Designing a minibinder against a bacterial pyrophosphokinase

The target is 2-amino-4-hydroxy-6-hydroxymethyldihydropteridine pyrophosphokinase from Hyphomicrobiales, an enzyme of folate biosynthesis.

Target sequence: MIHRSLACGAVKAVLGLGANLGDPADTFRKAAKAIANVDGVTVTAAAPLYVSRPWGKTDQPDFTNSALLIETQLSPRRLLAALLDVEKELGRIRAEHWGPRVIDIDILVYGEELLAEPELSIPHPHLTERSFALKPLVDLWPTAKIGERPASEILTRLDLSDLTPAGPGNWHREPVRRN

The site includes a target helix running through Arg77, Leu84 and Lys88, strand residues such as Asp104 and Asp106, and loops bearing Trp98, Pro118, His126 and Arg130. The binder has 72 residues in three helices.

Starting binder: QSFEEIKEERFEEQKEKVEEALERGKIDDDQAEELLEELEELFEHPENLRELFNAEHDFMRFMFEIVAENQQ

Predicted structure:
Amino acid sequence: MIHRSLACGAVKAVLGLGANLGDPADTFRKAAKAIANVDGVTVTAAAPLYVSRPWGKTDQPDFTNSALLIETQLSPRRLLAALLDVEKELGRIRAEHWGPRVIDIDILVYGEELLAEPELSIPHPHLTERSFALKPLVDLWPTAKIGERPASEILTRLDLSDLTPAGPGNWHREPVRRN
Amino acid sequence: QSFEEIKEERFEEQKEKVEEALERGKIDDDQAEELLEELEELFEHPENLRELFNAEHDFMRFMFEIVAENQQ
């Protein structure tokens, strides 16, 4: 007997978040609110915030990463389209190429699906090499697998010394800042 | 493996996706040329793995948008 924790037709997915412009924590709260307003999407949890220092000598600010656990009735393609609209709404004003990033939202995993289209790959490409994405994914979904490999086991092989916890999880329940 | 070797591998990976999209009729020749030009521009700037990840993110979004336009 298979016990489902999701509503019929809903899929458990993890979205990666990244930013290094302004106040990333506030931007993440705005993103989570926008994502929760997408029909067919429910935000169920948020990972802790992590900060990492850019390697080498650079003028770029530290990068902040987190993740959201969602339940979605949208196909991967429709979900990505909705997330792209959220990125544009939050990042279109005064965005500059080659510089600080307002917000990046990526589908890291989508249920147990493997999708290898040229324009859309799930799990996210090179996820197993990227501590800033894999750590928050494992925080949210400790039993997740990437292919046949447990994500938690892959995580033990990565160097996490560059990631510093910067805030508790479930920040999506906090109000966004005025102004 | 050096950063430049990784960057070359990731560039070729994205180029192969453009070629696959063209072969499968998801994009036309003009769109493929536009995507390859953008790929070259985006991949000139990264100097570390995080900047490379950012370039890959931007390219994947651009490619998704182009393909989505053709499916209307």
């Amino acid at each position: 007997m298979i016990h489902r924790s999701l509503a019929c037709g809903a899929v458990k997915a993890v979205l990666g978040l990244g930013a290094n412009l302004g106040d990333p924590a506030d931007t993440f709260r705005k993103a989570a609110k926008a994502i929760a307003n997408v029909d067919g999407v429910t935000v169920t949890a948020a990972a802790p915030l992590y900060v990492s220092r850019p390697w080498g000598k650079t003028d770029q600010p530290d990068f902040t990463n987190s993740a959201l656990l969602i339940e979605t009735q949208l196909s991967p393609r429709r979900l990505l389209a909705a997330l792209l609209d959220v990125e544009k709404e939050l990042g279109r004003i005064r965005a500059e190429h080659w510089g600080p990033r307002v917000i990046d939202i990526d589908i890291l995993v989508y249920g147990e699906e493997l999708l290898a289209e040229p324009e859309l790959s799930i799990p996210h490409p090179h996820l197993t090499e990227r501590s800033f994405a894999l750590k928050p994914l494992v925080d949210l979904w400790p039993t997740a697998k990437i292919g046949e490999r447990p994500a938690s086991e892959i995580l033990t092989r990565l160097d996490l010394s560059d990631l510093t916890p910067a805030g508790p999880g479930n920040w999506h329940r906090e109000p966004v800042r005025r102004n | 493996q050096s950063f430049e070797e990784i960057k070359e591998e990731r560039f070729e990976e994205q180029k192969e996706k453009v070629e696959e999209a063209l072969e499968r009729g998801k994009i036309d020749d003009d769109q493929a040329e536009e995507l390859l030009e953008e790929l070259e521009e985006l991949f000139e700037h990264p100097e570390n793995l995080r900047e490379l990840f950012n370039a890959e993110h931007d390219f994947m979004r651009f490619m998704f948008e182009i393909v989505a336009e053709n499916q209307q």

All structures and outcomes here are model predictions, and none comes from an experiment. Each step makes substitutions in the binder and is compared with the baseline, the best design up to that point.

Step 1. What happens when Phe53 goes to His and Glu65 to Tyr, both in helix 3?

Result: The pair is disfavored by the calculation. His53 trades packing on target Arg130 and Phe132 for a hydrogen bond to target Asp104. Tyr65 still lies against target Leu84 and hydrogen bonds to target Lys88, but a neutral ring cannot preserve the salt bridge to that lysine. Either loss could matter.

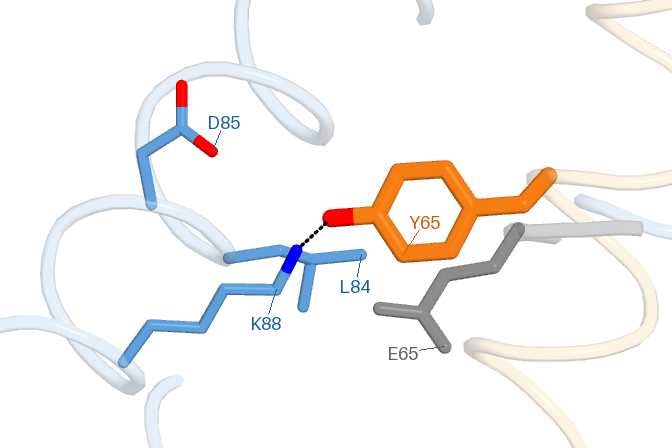
Glu65 to Tyr beside target Leu84, Asp85 and Lys88, with the old side chain gray, the new one orange and target residues blue. The close-ups each come from a single predicted structure, whose polar contacts are dashed; only those that persist from model to model count as bonds in the text.

Step 2. How does the design respond to Arg10 to Lys in helix 1 and Val67 to Ala in helix 3?

Result: The predicted effect is negative. Lys10 keeps the hydrogen bond to target His126 but loses the packing there and the salt bridge to target Glu129. Its positive charge stays near target Arg130, perhaps now with less compensation. Ala67, though smaller, still touches target Glu119.

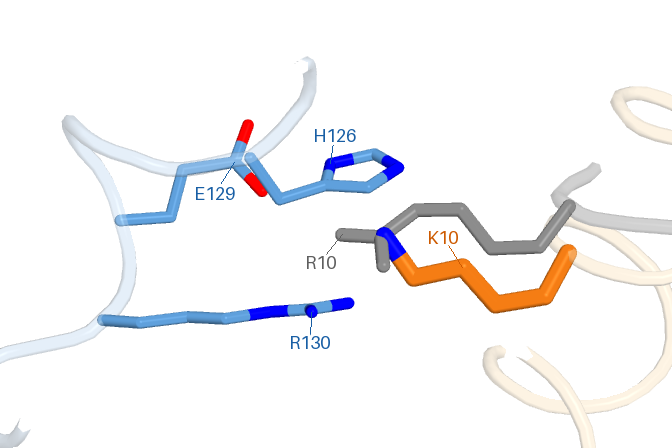
Arg10 to Lys with target His126, Glu129 and Arg130.

Step 3. What about Glu13 to Asp and Lys17 to Gln, both in helix 1?

Result: This variant is predicted to bind far worse. Asp13 has the same charge as glutamate but is one carbon shorter, and the hydrogen bond to target His126 disappears. Gln17 rests on target Pro118 as lysine does. Lost reach is a plausible cause, although the lysine's charge is gone too.

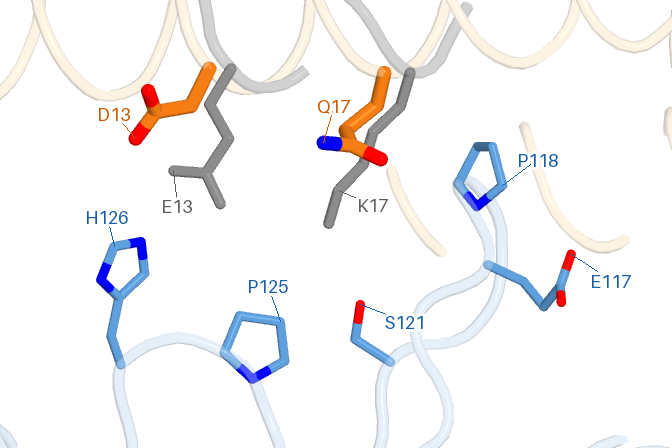
Lys17 to Gln and Glu13 to Asp with target Pro118, Ser121 and His126.

Step 4. And if Glu13 to Asp is paired with Phe64 to Leu?

Result: The calculation strongly disfavors the combination. Asp13 again fails to hold target His126. In helix 3, Phe64 spreads across target Arg77, Leu80 and Ala81, whereas the smaller leucine keeps only Leu80 of these and picks up target Glu119. Both changes may contribute.

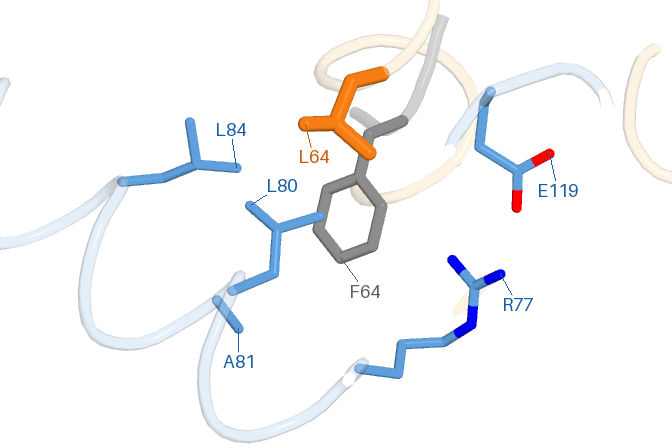
Phe64 to Leu with target Arg77, Leu80, Ala81 and Glu119.

Step 5. What follows from Asn54 to Lys, Met60 to Trp and Phe64 to Tyr, all in helix 3?

Result: They are predicted to destabilize the complex greatly. Lys54 leaves target Arg101 and forms a salt bridge with target Asp104. Trp60 extends methionine's contact with target Pro125 along the neighboring residues and hydrogen bonds to the backbone of target Pro118 and Glu119. Tyr64 shifts from target Arg77 and Ala81 toward Leu84 and Glu119. These largely attractive contacts do not explain the loss.

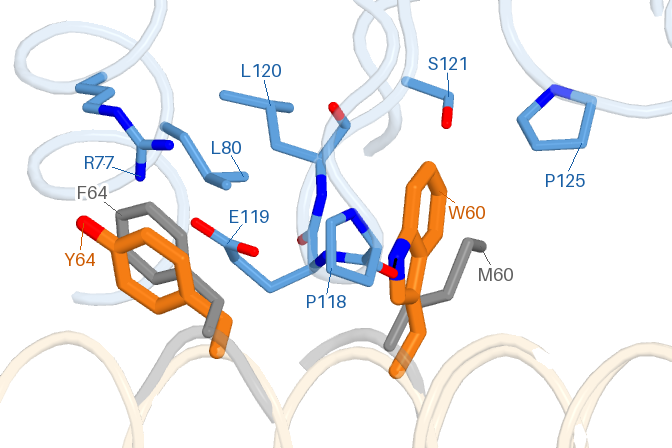
Met60 to Trp and Phe64 to Tyr with target Arg77, Leu80, Pro118, Glu119 and Pro125.

Step 6. How do Glu13 to Ser and Glu20 to Lys fare in helix 1?

Result: They are computed to be highly unfavorable. Lys20 reverses a charge yet keeps the packing on target Pro118. Ser13 makes no lasting contact, so once more a short residue here forfeits the bond to target His126.

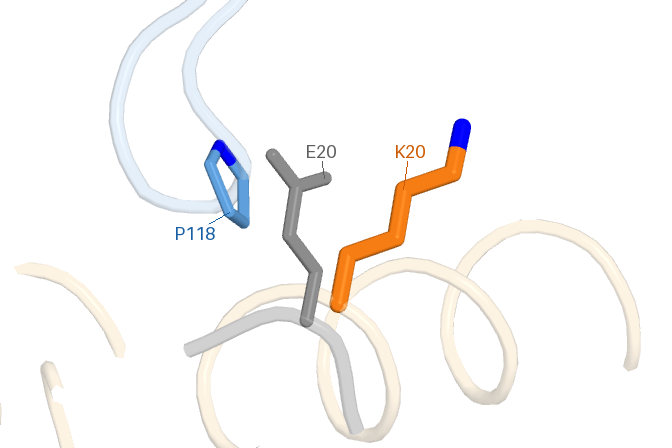
Glu20 to Lys with target Pro118.

Step 7. What do Arg10 to Tyr, Lys17 to Asn and Gln71 to Leu do together?

Result: The predicted effect is strongly negative, and the binder cannot be placed on the target with confidence. In the baseline, Arg10 engages target His126 and Glu129, Lys17 meets target Pro118, and Gln71, late in helix 3, grazes target Arg77. Without a reliable structure, we cannot say what the replacements do.

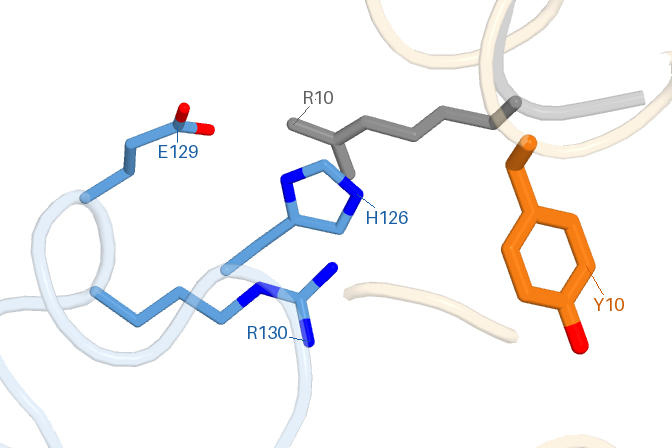
Arg10 to Tyr, laid onto the baseline's pose, with target His126, Glu129 and Arg130.

Step 8. What comes of Ala21 to Leu in helix 1 and His45 to Gly in helix 2?

Result: Much weaker binding is predicted. Leu21 still sits on target Pro118, but binder Lys26 and Met63 lose their packing on that proline, which suggests crowding by the larger side chain. Gly45 also gives up most of the histidine's contact with target Trp98.

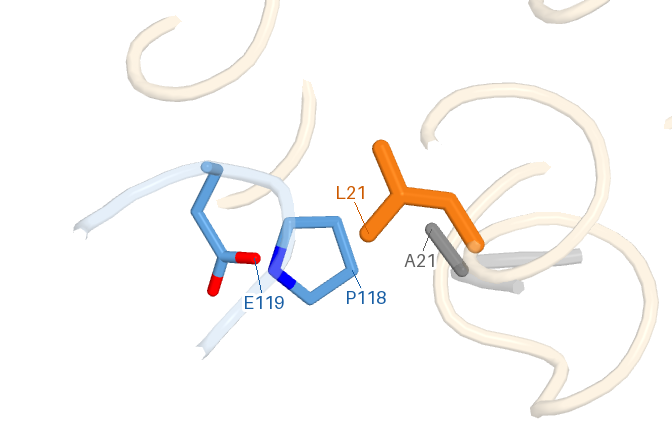
Ala21 to Leu with target Pro118 and Glu119.

Step 9. Where do Arg10 to Asn and Arg24 to Phe, both in helix 1, leave the design?

Result: The pair is favored by the calculation and becomes the baseline. Asn10 lets go of target His126 and Glu129, while Phe24 loses the salt bridge to target Glu117 and finds no regular partner. Removing a positive charge near target Arg130 may help, as may new contacts between binder Glu38 and target Trp98. The contacts explain the gain only partly, and neither substitution can be credited alone.

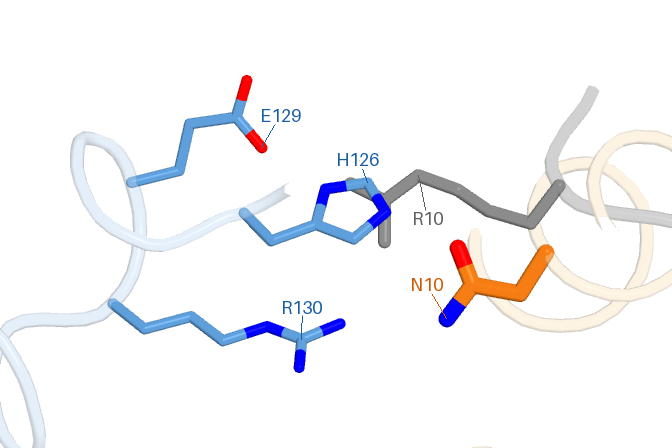
Arg10 to Asn with target His126, Glu129 and Arg130.

Step 10. What is the effect of Arg50 to Gln, Phe53 to His and Gln71 to Glu in helix 3?

Result: These are predicted to stabilize the complex, and all three join the baseline. Gln50 keeps contact with target Phe63 and exchanges target Asn20 for Phe132. Unlike in step 1, His53 preserves the packing on target Arg130 and Phe132, and it adds hydrogen bonds to target Asp106 and Arg130. A polar ring seems suited to these charged surroundings. Glu71 turns a glancing contact with target Arg77 into a salt bridge, despite the nearby negative charge of target Glu119. Elsewhere, binder Asn10 now hydrogen bonds to target His126, and binder Lys17 to target Ser121.

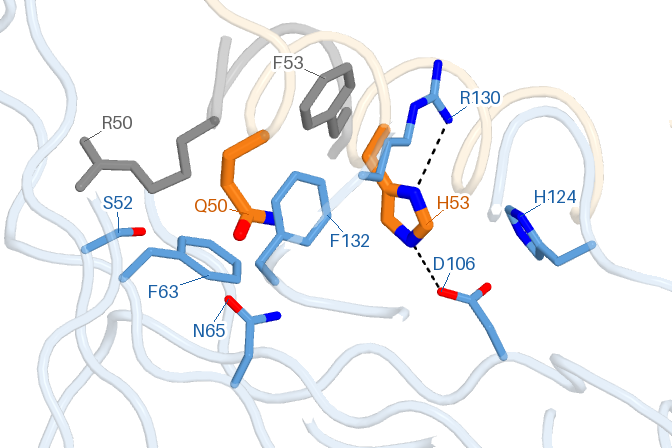
Arg50 to Gln and Phe53 to His with target Phe63, Asp106, Arg130 and Phe132.

Step 11. How does helix 3 respond to Ala55 to Gly and Glu65 to Phe?

Result: The change is computed to be very unfavorable. Gly55 lacks the methyl group that touches target Trp98, and glycine tends to weaken helices. Phe65 loses the packing on target Leu84 and the salt bridges to target Lys88 and Arg94, and the binder shifts on the target. Together with step 1, this suggests that an acid suits this basic patch better than an aromatic ring.

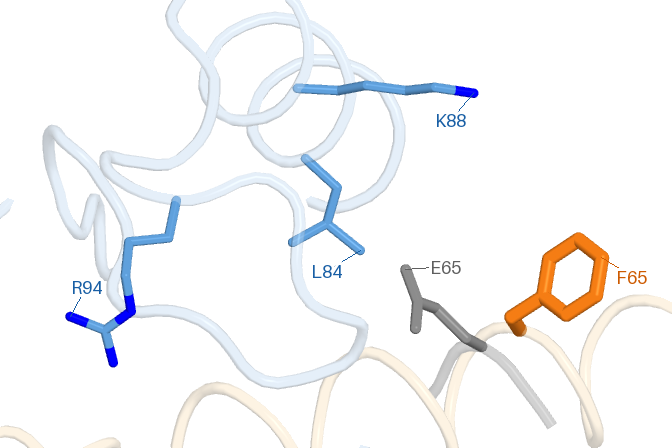
Glu65 to Phe with target Leu84, Lys88 and Arg94.

Step 12. What about Lys26 to Arg in the loop after helix 1, with Leu52 to Lys and Met63 to Ala in helix 3?

Result: The design is predicted to bind much worse. Arg26 retains the salt bridges to target Glu117 and Glu119, Lys52 only brushes target Arg130 as leucine does, and Ala63 still meets target Glu119. Binder Asn54 loses its backbone hydrogen bond to target Arg101, but the contacts hardly account for so large a drop.

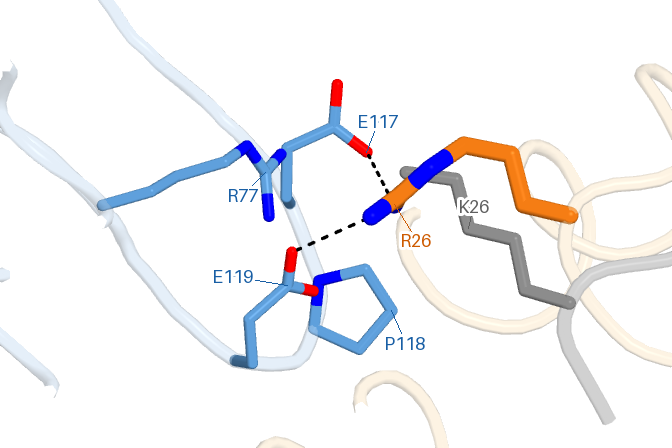
Lys26 to Arg with target Arg77, Glu117, Pro118 and Glu119.

Step 13. What happens with Lys17 to Arg and Phe64 to Tyr?

Result: The predicted effect is about neutral, and the baseline stays. Arg17 keeps the lysine's contacts and adds hydrogen bonds to the backbone of target Glu117 and Pro118. Tyr64 stays on target Leu80 and Glu119 while trading Arg77 and Ala81 for Leu84. Its apparent tolerance here points toward Lys54 or Trp60 as the difficulty in step 5.

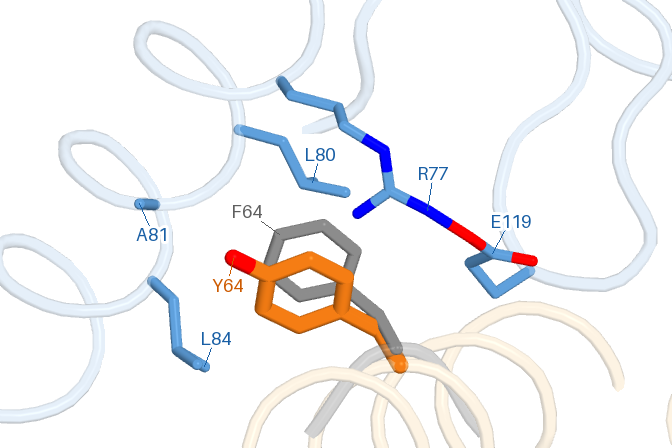
Phe64 to Tyr with target Arg77, Leu80, Ala81, Leu84 and Glu119.

Step 14. How do Asn10 to Arg, Pro46 to Ala and Phe59 to Ile compare with the baseline?

Result: The calculation disfavors them. Arg10 keeps hold of target His126 and restores the salt bridge to target Glu129, but also the like-charge approach to target Arg130. Ala46, in the loop after helix 2, loses a faint contact with target Trp98. Position 59 in helix 3 stays clear of the target, so any effect there may act through the binder's own fold.

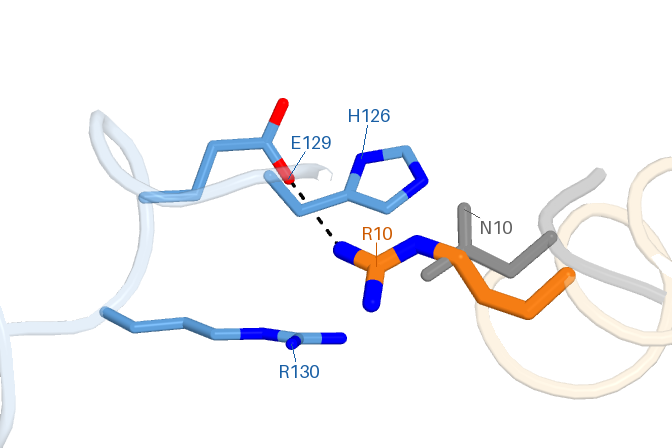
Asn10 to Arg with target His126, Glu129 and Arg130.

Step 15. What follows from Leu42 to Phe in helix 2, with Phe62 to Ile and Glu71 to Lys in helix 3?

Result: They are predicted to destabilize the complex. Phe42 makes fuller contact with target Trp98, while Ile62 loses a slight touch on target Arg94. Lys71 replaces the salt bridge to target Arg77 with a like-charge encounter, a likely cost. Binder Asn54 also disengages from target Phe63 and Arg101.

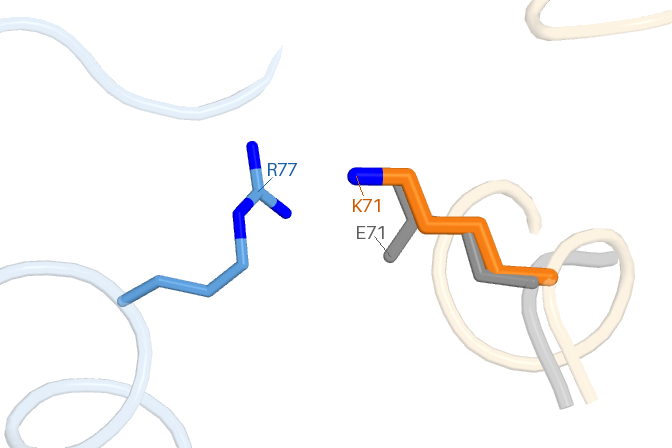
Glu71 to Lys with target Arg77.

Step 16. And Lys17 to Arg, combined with Glu38 to Leu and His45 to Gly in helix 2?

Result: Predicted binding is essentially unchanged, so none is kept. Arg17 again reaches the target backbone, neither residue at position 38 holds a contact, and Gly45 mostly releases target Trp98. That packing may be dispensable, which casts more suspicion on Leu21 in step 8, although the baseline differs.

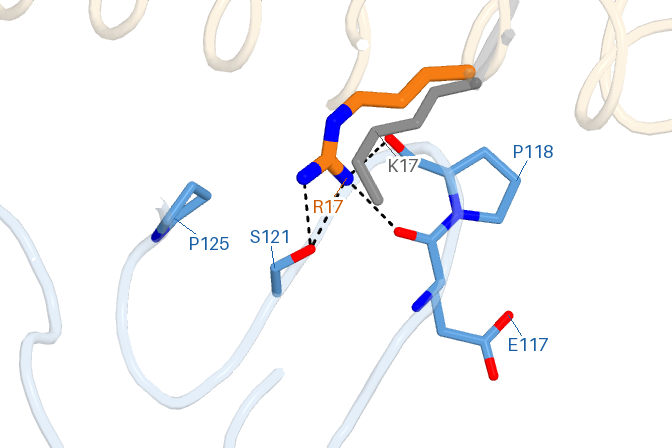
Lys17 to Arg with target Glu117, Pro118, Ser121 and Pro125.

Step 17. What do Glu41 to Ser in helix 2 and Asn54 to His in helix 3 do?

Result: The calculation shows no clear preference, and the baseline stands. Position 41 has no steady partner before or after. His54 trades packing on target Phe63 for Trp98 and hydrogen bonds to target Arg101 and Asp104. One set of polar contacts appears to stand in for another.

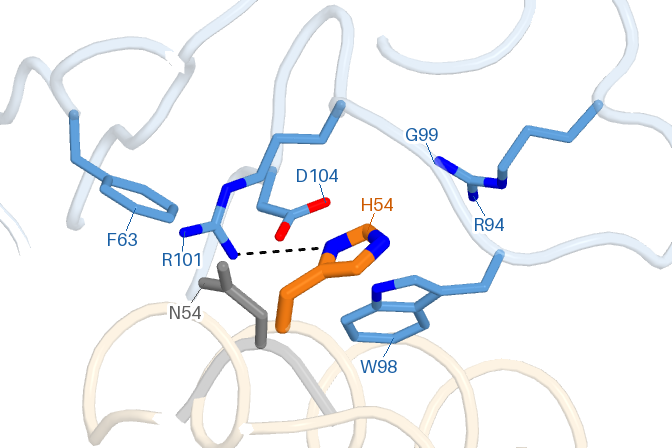
Asn54 to His with target Phe63, Trp98, Arg101 and Asp104.

Step 18. What comes of Glu13 to Asp together with Leu52 to Asn?

Result: The pair is strongly disfavored by the calculation. Asp13 loses target His126, and Asn52 loses the leucine's light contact with target Arg130. The binder moves, taking its Asn10 off target His126 and its Lys17 off target Ser121. Shortening Glu13 accompanies a large predicted loss every time, though it is never tested alone.

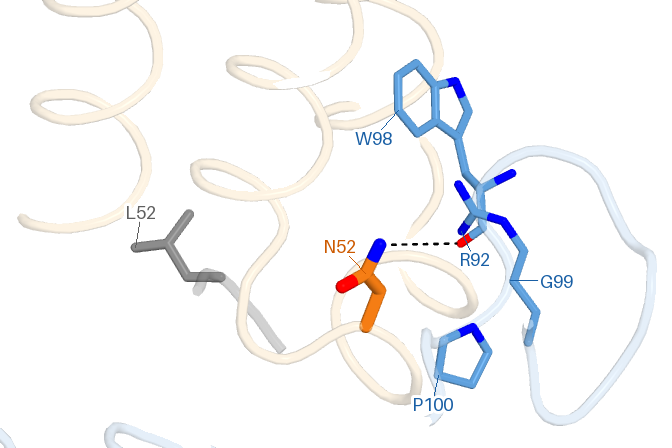
Leu52 to Asn, with the old binder laid onto the new pose, beside target Arg92, Trp98, Gly99 and Pro100.

The best design overall is the baseline from step 10, which carries Arg10 to Asn, Arg24 to Phe, Arg50 to Gln, Phe53 to His and Gln71 to Glu. It is predicted to bind better than the starting design, and its interface is modelled with confidence.

Final binder: QSFEEIKEENFEEQKEKVEEALEFGKIDDDQAEELLEELEELFEHPENLQELHNAEHDFMRFMFEIVAENEQ

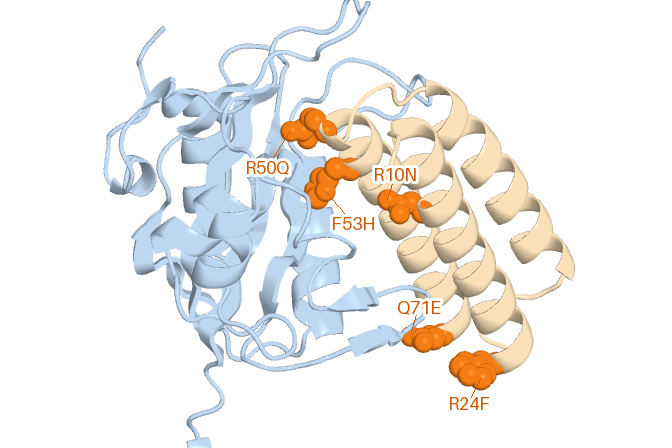
The whole final complex, with the target pale blue, the binder pale orange and side chains that differ from the start as orange spheres.

So what does this target want? Because the substitutions come in groups, preferences at single positions remain inferences. In helix 1, the predictions favor Glu13, long enough to reach target His126, beside a neutral, polar Asn10. They favor lysine or arginine at position 17 and a small residue at position 21, both against target Pro118.

Helix 3 carries most of the modelled interface. The predictions favor polar Gln50 and His53 around target Phe132, asparagine or histidine at position 54, an aromatic ring at position 64 over target Leu80, and acids at positions 65 and 71 facing target Lys88 and Arg77. Binder Glu56, His57, Asp58 and Arg61 pair with charged target residues in the final model, but no step tests them.

The predictions argue against shortening Glu13, placing positive charge at positions 10 or 71, and putting an aromatic ring at position 65. They also counsel caution with extra bulk at positions 21 and 60, since a side chain that touches more of this target does not necessarily improve predicted binding.